The target is an acetyltransferase from Vibrio, or possibly one domain of it. Its binding site spans helices, strands and loops, mixing nonpolar side chains, charged groups and exposed backbone.

Target sequence: MRVEIVDWQSKDEIFLVRNTVFTAEQGIDTNLDFDGQDDGAVHALVYEKDEPIATGRMLEDGHIGRIAVLISHRGKGLGASIMKALVDEARLRNFARVYLGAQVHALDFYQKLGFEPIGERYEEVGIEHQTMQLSLN

Starting minibinder sequence: MKLEGFSKEEIIEKVVEKILENYKGKVDDELKEFMKKALLPEFEVYNIIEVESTENDYTILKAISKKGKEVILMLPVFYRDENGELDYDPLGR

In silico complex, binder last:
Amino acid sequence: MRVEIVDWQSKDEIFLVRNTVFTAEQGIDTNLDFDGQDDGAVHALVYEKDEPIATGRMLEDGHIGRIAVLISHRGKGLGASIMKALVDEARLRNFARVYLGAQVHALDFYQKLGFEPIGERYEEVGIEHQTMQLSLN
Amino acid sequence: MKLEGFSKEEIIEKVVEKILENYKGKVDDELKEFMKKALLPEFEVYNIIEVESTENDYTILKAISKKGKEVILMLPVFYRDENGELDYDPLGR
Repeated sequence: MRVEIVDWQSKDEIFLVRNTVFTAEQGIDTNLDFDGQDDGAVHALVYEKDEPIATGRMLEDGHIGRIAVLISHRGKGLGASIMKALVDEARLRNFARVYLGAQVHALDFYQKLGFEPIGERYEEVGIEHQTMQLSLN
Repeated sequence: MKLEGFSKEEIIEKVVEKILENYKGKVDDELKEFMKKALLPEFEVYNIIEVESTENDYTILKAISKKGKEVILMLPVFYRDENGELDYDPLGR
């Protein structure tokens, strides 16, 4: 498997993975997934034999989200691989930090990657979140 | 599976048992304890009323949020890495 940092020229492959996971499996409205910020973002794609199987997004301000892995490839640590690739790219681009909104079950996962909580917990669509950040200095 | 009427400890056990129905690997007490520890924050935040496995090998919870709203929670996928160490993937969030 290989991980590549890509831009929105890879939109068809990114769409394939995100639409499969977020819309087809989870019922998320396409307009909530594709929010107009993809063109200016950094993306990661994971390939198996040239087939896209996972993706993640990092915005110019360091926000990481939209992490999706096709069901056939879950439970293999690909989410962590995407996070590491995006963090590495953020370091290369001299970002001061990266950050994300973690669901409460994921706090230990992000803490193991060096993220720390900032601010108060908040609710989004009934689901409790905690902002987590990683300083890259 | 409806979870009304069970204690919190019983609910945790039933949720772990449901996750294990789709688990692809060795099941032992270490794995069960890891799952319980990782999921404890969900059980403290939400009132869990139902657990189901989806056809996509996800386990989902129906829960009531602190503000009284019904929500669907997709649970993480647990695995052992190359070194045999337990971890989980909080995918899609």

At the outset, the binder's second helix lies against target V104, H105 and E128. Its strands and loops reach target Q26, R74, F109, K112 and the stretch from E123 to I127. All structures and binding outcomes here are computed predictions, not measurements. Each mutant is built from, and compared with, the parent sequence, meaning the best design so far. Edits always name binder residues.

With E42L/D57G/M74Y, does the binder become less sticky toward the target?

Result: No, it is predicted to become far stickier. In the second helix, L42 gives up glutamate's hydrogen bond to target H105 but still rests against that residue. Binder Y74 takes over methionine's contact with target Q26, while position 57 only grazes target I71 before and after. Elsewhere, binder V45, Y58 and R93 gain contacts with target V104, Q26 and F22, respectively. Closer packing may explain the gain, though no single edit can be credited. This mutant becomes the parent sequence.

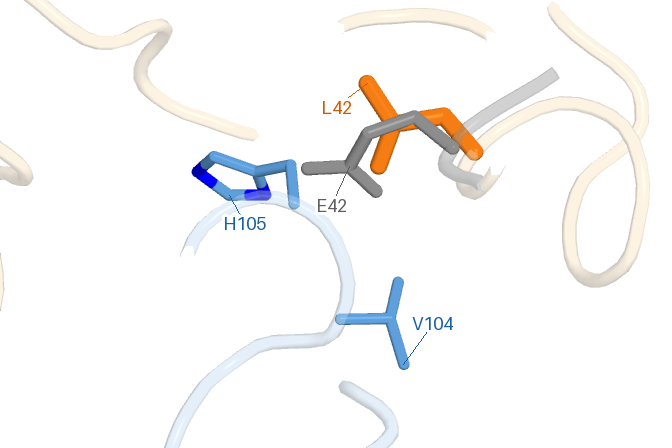
E42L beside target V104 and H105, with the old side chain gray, the new one orange and target residues blue. Dashes in these pictures mark polar contacts in a single prediction; the description keeps to bonds found in a majority of the models.

Is binding impaired by V45R/Y74F/R93E?

Result: Yes, predicted binding is severely impaired. Binder R45 forms a salt bridge with target E128 but sits near the like charge of target R121. Binder F74 still meets target Q26. At the binder's tail, E93 loses arginine's packing against target F22 and I28 and its backbone hydrogen bond to target R66. Repulsion and a loosened tail may both contribute, and the edits are dropped.

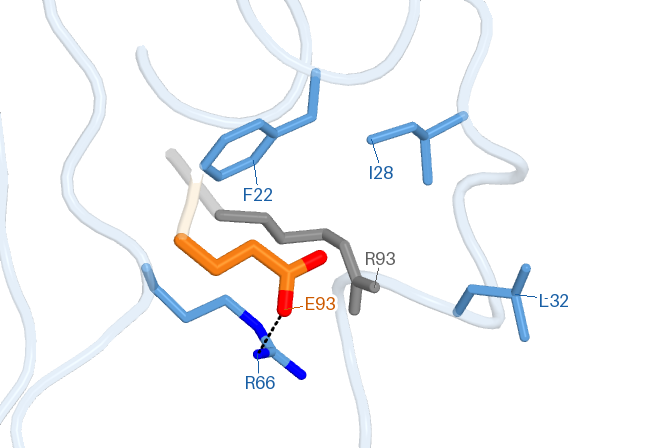
R93E with target F22, I28, L32 and R66.

Does Y58H/L91Q leave the binder binding better or worse than the parent sequence?

Result: Worse, by prediction. On the binder's second strand, Y58 hydrogen-bonds to target E25, Q26 and R74. The shorter histidine touches target I71 but keeps only the bond to R74. Binder Q91 adds a hydrogen bond to the backbone of target V69, while binder K67 loses its salt bridge to target E123. The losses appear to outweigh the gains, and the parent sequence stays.

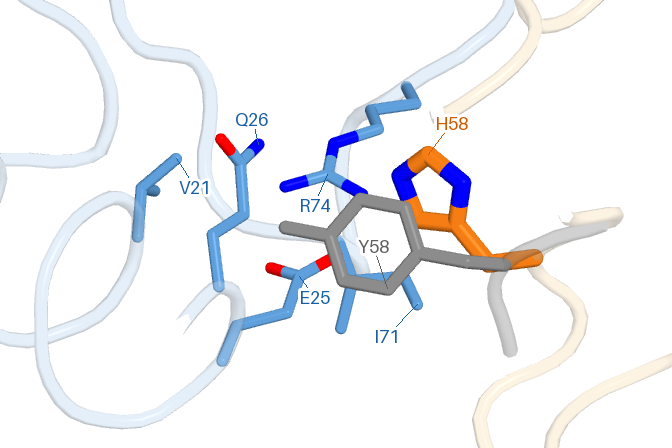
Y58H with target V21, E25, Q26, I71 and R74.

What is the predicted binding consequence of P41W/V77T/R93W?

Result: Decline. Binder W41 extends the helix's contact from target V104 to L107 and R121, and binder T77 stays against target R74. In the tail, W93 keeps target F22 and I28 and also reaches L32 and D33. These added contacts do not explain the decline, but they show that a larger footprint need not be a better one. The edits are set aside.

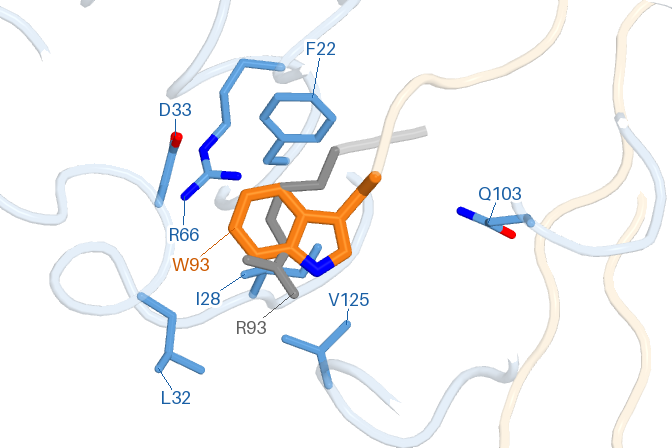
R93W with target F22, I28, L32, D33, R66 and Q103.

Does F34D/K67N/I72V make the binder less sticky toward the target?

Result: Yes, much less sticky in the model. In a binder loop, N67 replaces lysine's salt bridge and packing against target E123 with a hydrogen bond. Binder F34 and I72 hardly meet the target, so their edits may act through the binder's own fold, especially where a charge replaces an aromatic ring in the helix. None is kept.

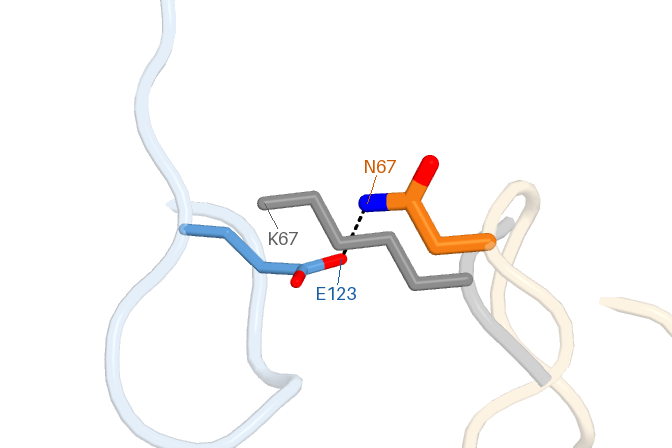
K67N beside target E123.

Is binding impaired by E17D/N56K?

Result: Yes, it is predicted to be greatly impaired. Position 17, in the binder's first helix, makes no lasting target contact with either side chain. Loop residue K56 settles against target I71, which asparagine only brushes, while nearby binder Y58 loses its hydrogen bonds to target E25 and Q26 and its packing against target R74. Disturbing that tyrosine is a plausible cause. The parent sequence stands.

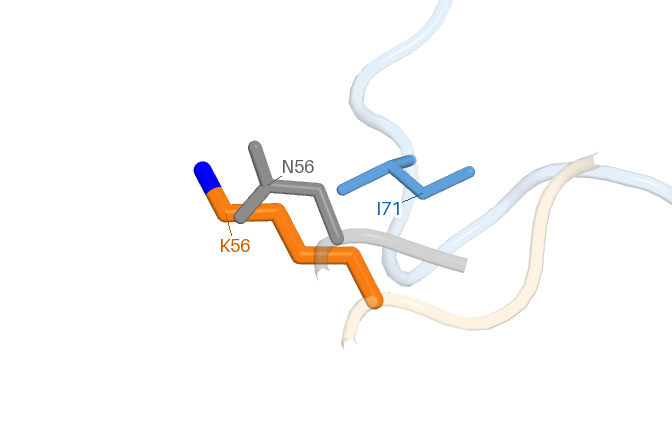
N56K near target I71, with the old binder overlaid on the new pose.

Does the K66L/L86I mutant bind better or worse than the parent sequence?

Result: Worse, as computed. Binder K66, in a loop, lightly touches target E128, and binder L86, on the fifth strand, lightly touches target K112. Neither replacement holds a steady contact. Such small changes do not clearly explain the outcome, and both edits are discarded.

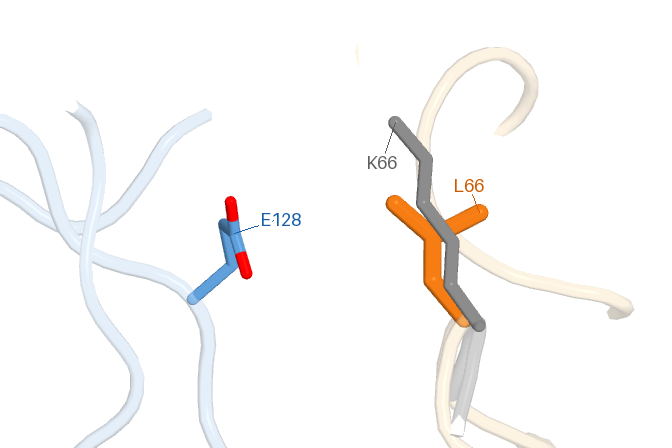
K66L near target E128.

What verdict describes the predicted effect of K69Y/V71Y/Y88L on binding?

Result: Decline, and a large one. On the fifth strand, L88 still lies against target A106 and F109, but it cannot make tyrosine's hydrogen bonds to the backbone of target H105 and F109. Binder Y71 gains a hydrogen bond to target E123, and binder Y69 loses a faint contact with target V125 and G126. The missing hydroxyl at 88 is a reasonable suspect, though it is not tested alone. The parent sequence is retained.

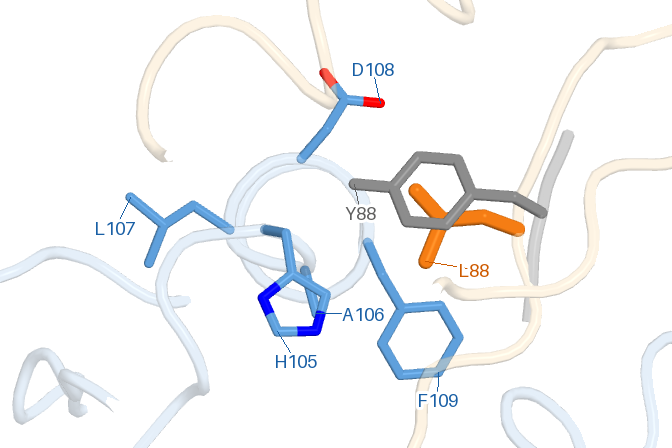
Y88L with target H105 through F109.

With A38S/Y46W, does the binder become less sticky?

Result: Yes, it is expected to be far less sticky. Binder position 38 only skims target H105 as either alanine or serine. In the loop after the helix, W46 leans on target I127 but loses tyrosine's hydrogen bond to the backbone of target E128. Binder P76 and Y88 also lose contacts with target H105, suggesting that the larger ring may shift the fit. Neither edit carries forward.

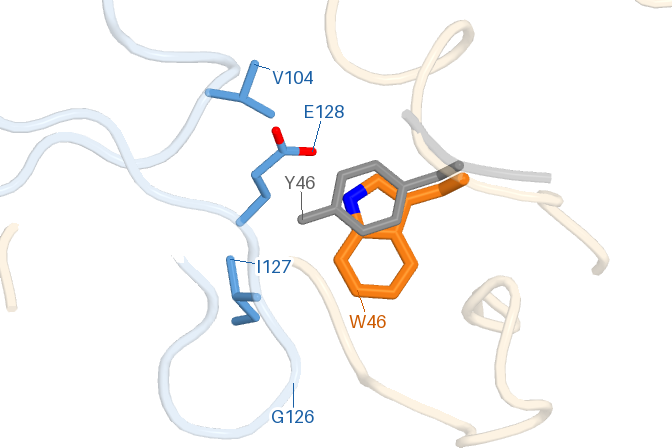
Y46W with target V104, G126, I127 and E128.

Is binding impaired by V77Q/P90E/R93Y?

Result: No, predicted binding is roughly preserved. Binder Q77 stays against target R74, and binder E90 keeps proline's contact with target F109 while adding a hydrogen bond to target H105. Binder Y93 retains target F22 and I28 and bonds to the backbone of target L32 and D33. The cost of burying polar groups may offset these additions. The parent sequence is unchanged.

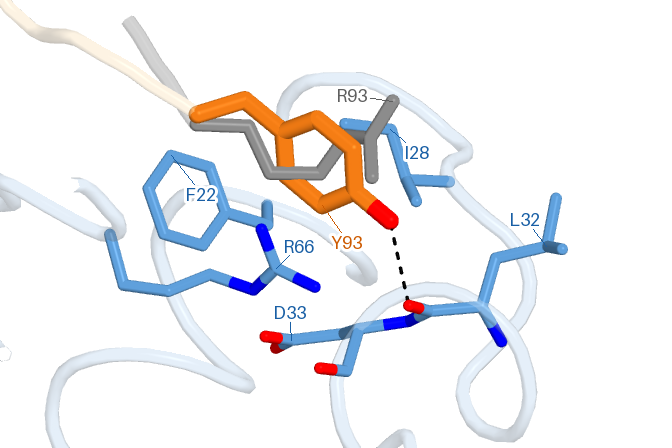
R93Y with target F22, I28, L32, D33 and R66.

Does L3F/V45K/D89E leave binding better or worse than in the parent sequence?

Result: Far worse, by prediction. Binder K45 forms a salt bridge with target E128 but gives up valine's nonpolar contact with target V104. Binder E89 keeps a hydrogen bond to the backbone of target G75 and adds L78 and G79, while binder position 3 stays off the interface. As with V45R, a positive charge at 45 accompanies a steep drop, hinting that valine suits this spot better. The edits are dropped.

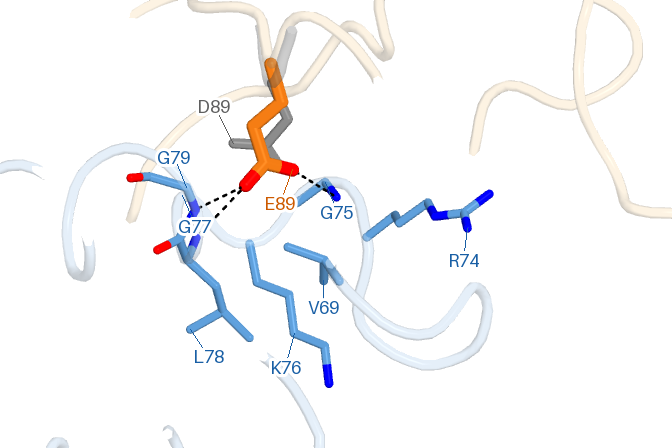
D89E with target V69 and R74 through G79.

What is the predicted binding consequence of A38I/R93I?

Result: Improvement. In the second helix, I38 reaches target D108, whereas alanine only grazes target H105. At the tail, I93 leaves arginine's partners, target F22, I28 and R66, and nestles against target G65, I67, L100 and Y110. A branched hydrocarbon plausibly suits that largely nonpolar patch, although the two edits cannot be separated. Both enter the parent sequence.

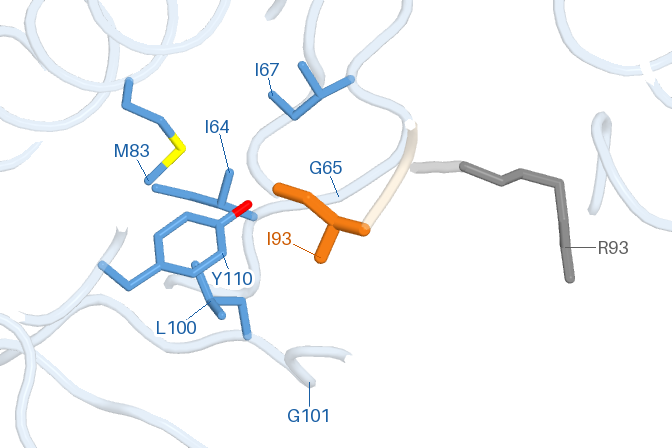
R93I with target G65, I67, M83, L100 and Y110, the old binder overlaid on the new pose.

Does Y74N/D87P make the binder less sticky toward the target?

Result: Yes, it is predicted to be far less sticky. In the parent sequence, Y74 rests against target Q26 and binder D87 forms a salt bridge with target K112. The mutant cannot be placed reliably on the target, so its contacts are unknown. Asparagine offers less packing surface, and proline removes the charge and may distort the fifth strand. Neither edit is kept.

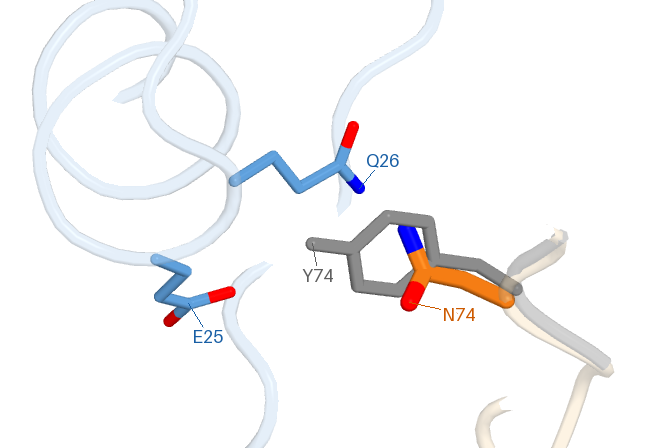
Y74N near target E25 and Q26, with the mutant overlaid on the parent sequence's pose.

Is binding impaired by S65T/D89E?

Result: No, modelled binding is about the same. On the second strand, T65 loses serine's hydrogen bond to target E123. Binder E89 bonds to the backbone of target G75, L78 and G79, where aspartate bonds to G75 and K76. The edits may each be tolerated or may offset one another. Either way, D89E looks an unlikely cause of the drop with L3F/V45K/D89E. The parent sequence stays.

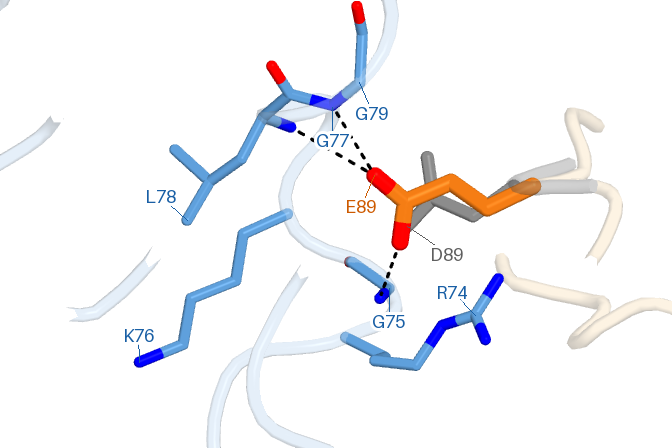
D89E with target R74 through G79.

Does the Y58F/Y88H/P90A mutant bind better or worse than the parent sequence?

Result: Far worse, as computed, with no dependable bound arrangement. Phenylalanine lacks the hydroxyl of binder Y58, a residue that hydrogen-bonds to target E25, Q26 and R74. Histidine has less reach than binder Y88 toward the backbone of target H105 and F109, and alanine offers less surface than binder P90 to target A106 and F109. Any of these could matter, and all are set aside.

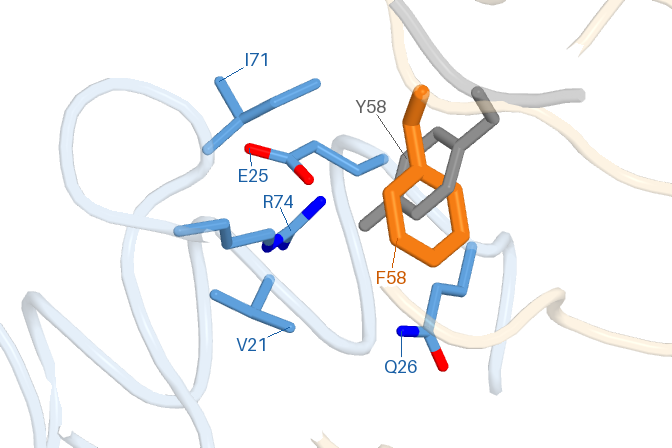
Y58F with target V21, E25, Q26, I71 and R74.

What verdict sums up the predicted effect of L42Q/Y46H on binding?

Result: Decline. Binder Q42 adds hydrogen bonds to target Q103 and H105, and binder H46 keeps the bond to the backbone of target E128. However, binder V45 loses its packing against target V104, and binder S65 and K67 lose their polar links to target E123. The new bonds may come at the expense of the surrounding fit. The edits are not kept.

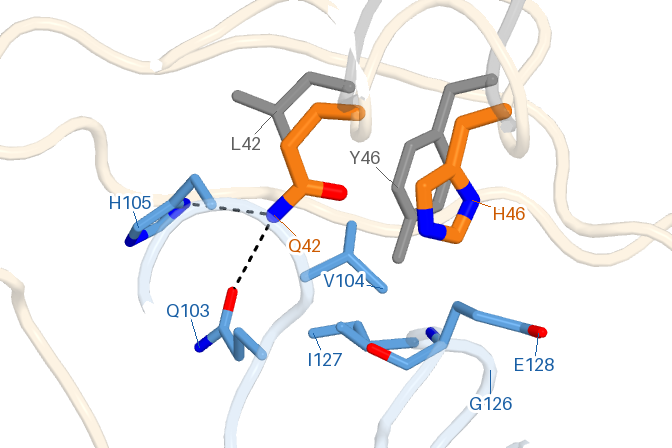
L42Q and Y46H with target Q103 through H105 and G126 through E128.

The best design overall carries A38I/E42L/D57G/M74Y/R93I and is predicted to bind far better than the start, with a confidently modelled interface.

Final sequence: MKLEGFSKEEIIEKVVEKILENYKGKVDDELKEFMKKILLPLFEVYNIIEVESTENGYTILKAISKKGKEVILYLPVFYRDENGELDYDPLGI

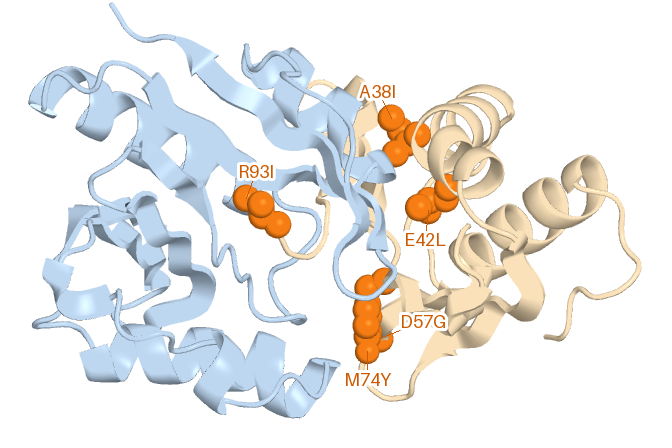
The final complex, with the target pale blue, the binder pale orange and side chains that differ from the start as orange spheres.

Against this target, the predictions favor a nonpolar face on the binder's second helix, with I38, P41, L42 and V45 covering target V104, H105, D108 and E128. They also favor tyrosine at binder position 74 against target Q26, and isoleucine at 93 against target I67, L100 and Y110. Since every mutant combines edits, these preferences are inferences.

Around that packing, the favored design keeps three hydrogen-bonding tyrosines: Y46 for the backbone of target E128, Y58 for target E25, Q26 and R74, and Y88 for the backbone of target H105 and F109. Binder K67 and D87 supply opposite charges for target E123 and K112, and either acidic side chain at binder position 89 can engage the backbone around target G75.

The predictions argue against replacing or disturbing those tyrosines, breaking the charge pairs, putting a positive charge at binder position 45, or risking the fold with aspartate at 34 or proline at 87. Extra bulk and extra hydrogen bonds do not by themselves bring stronger predicted binding.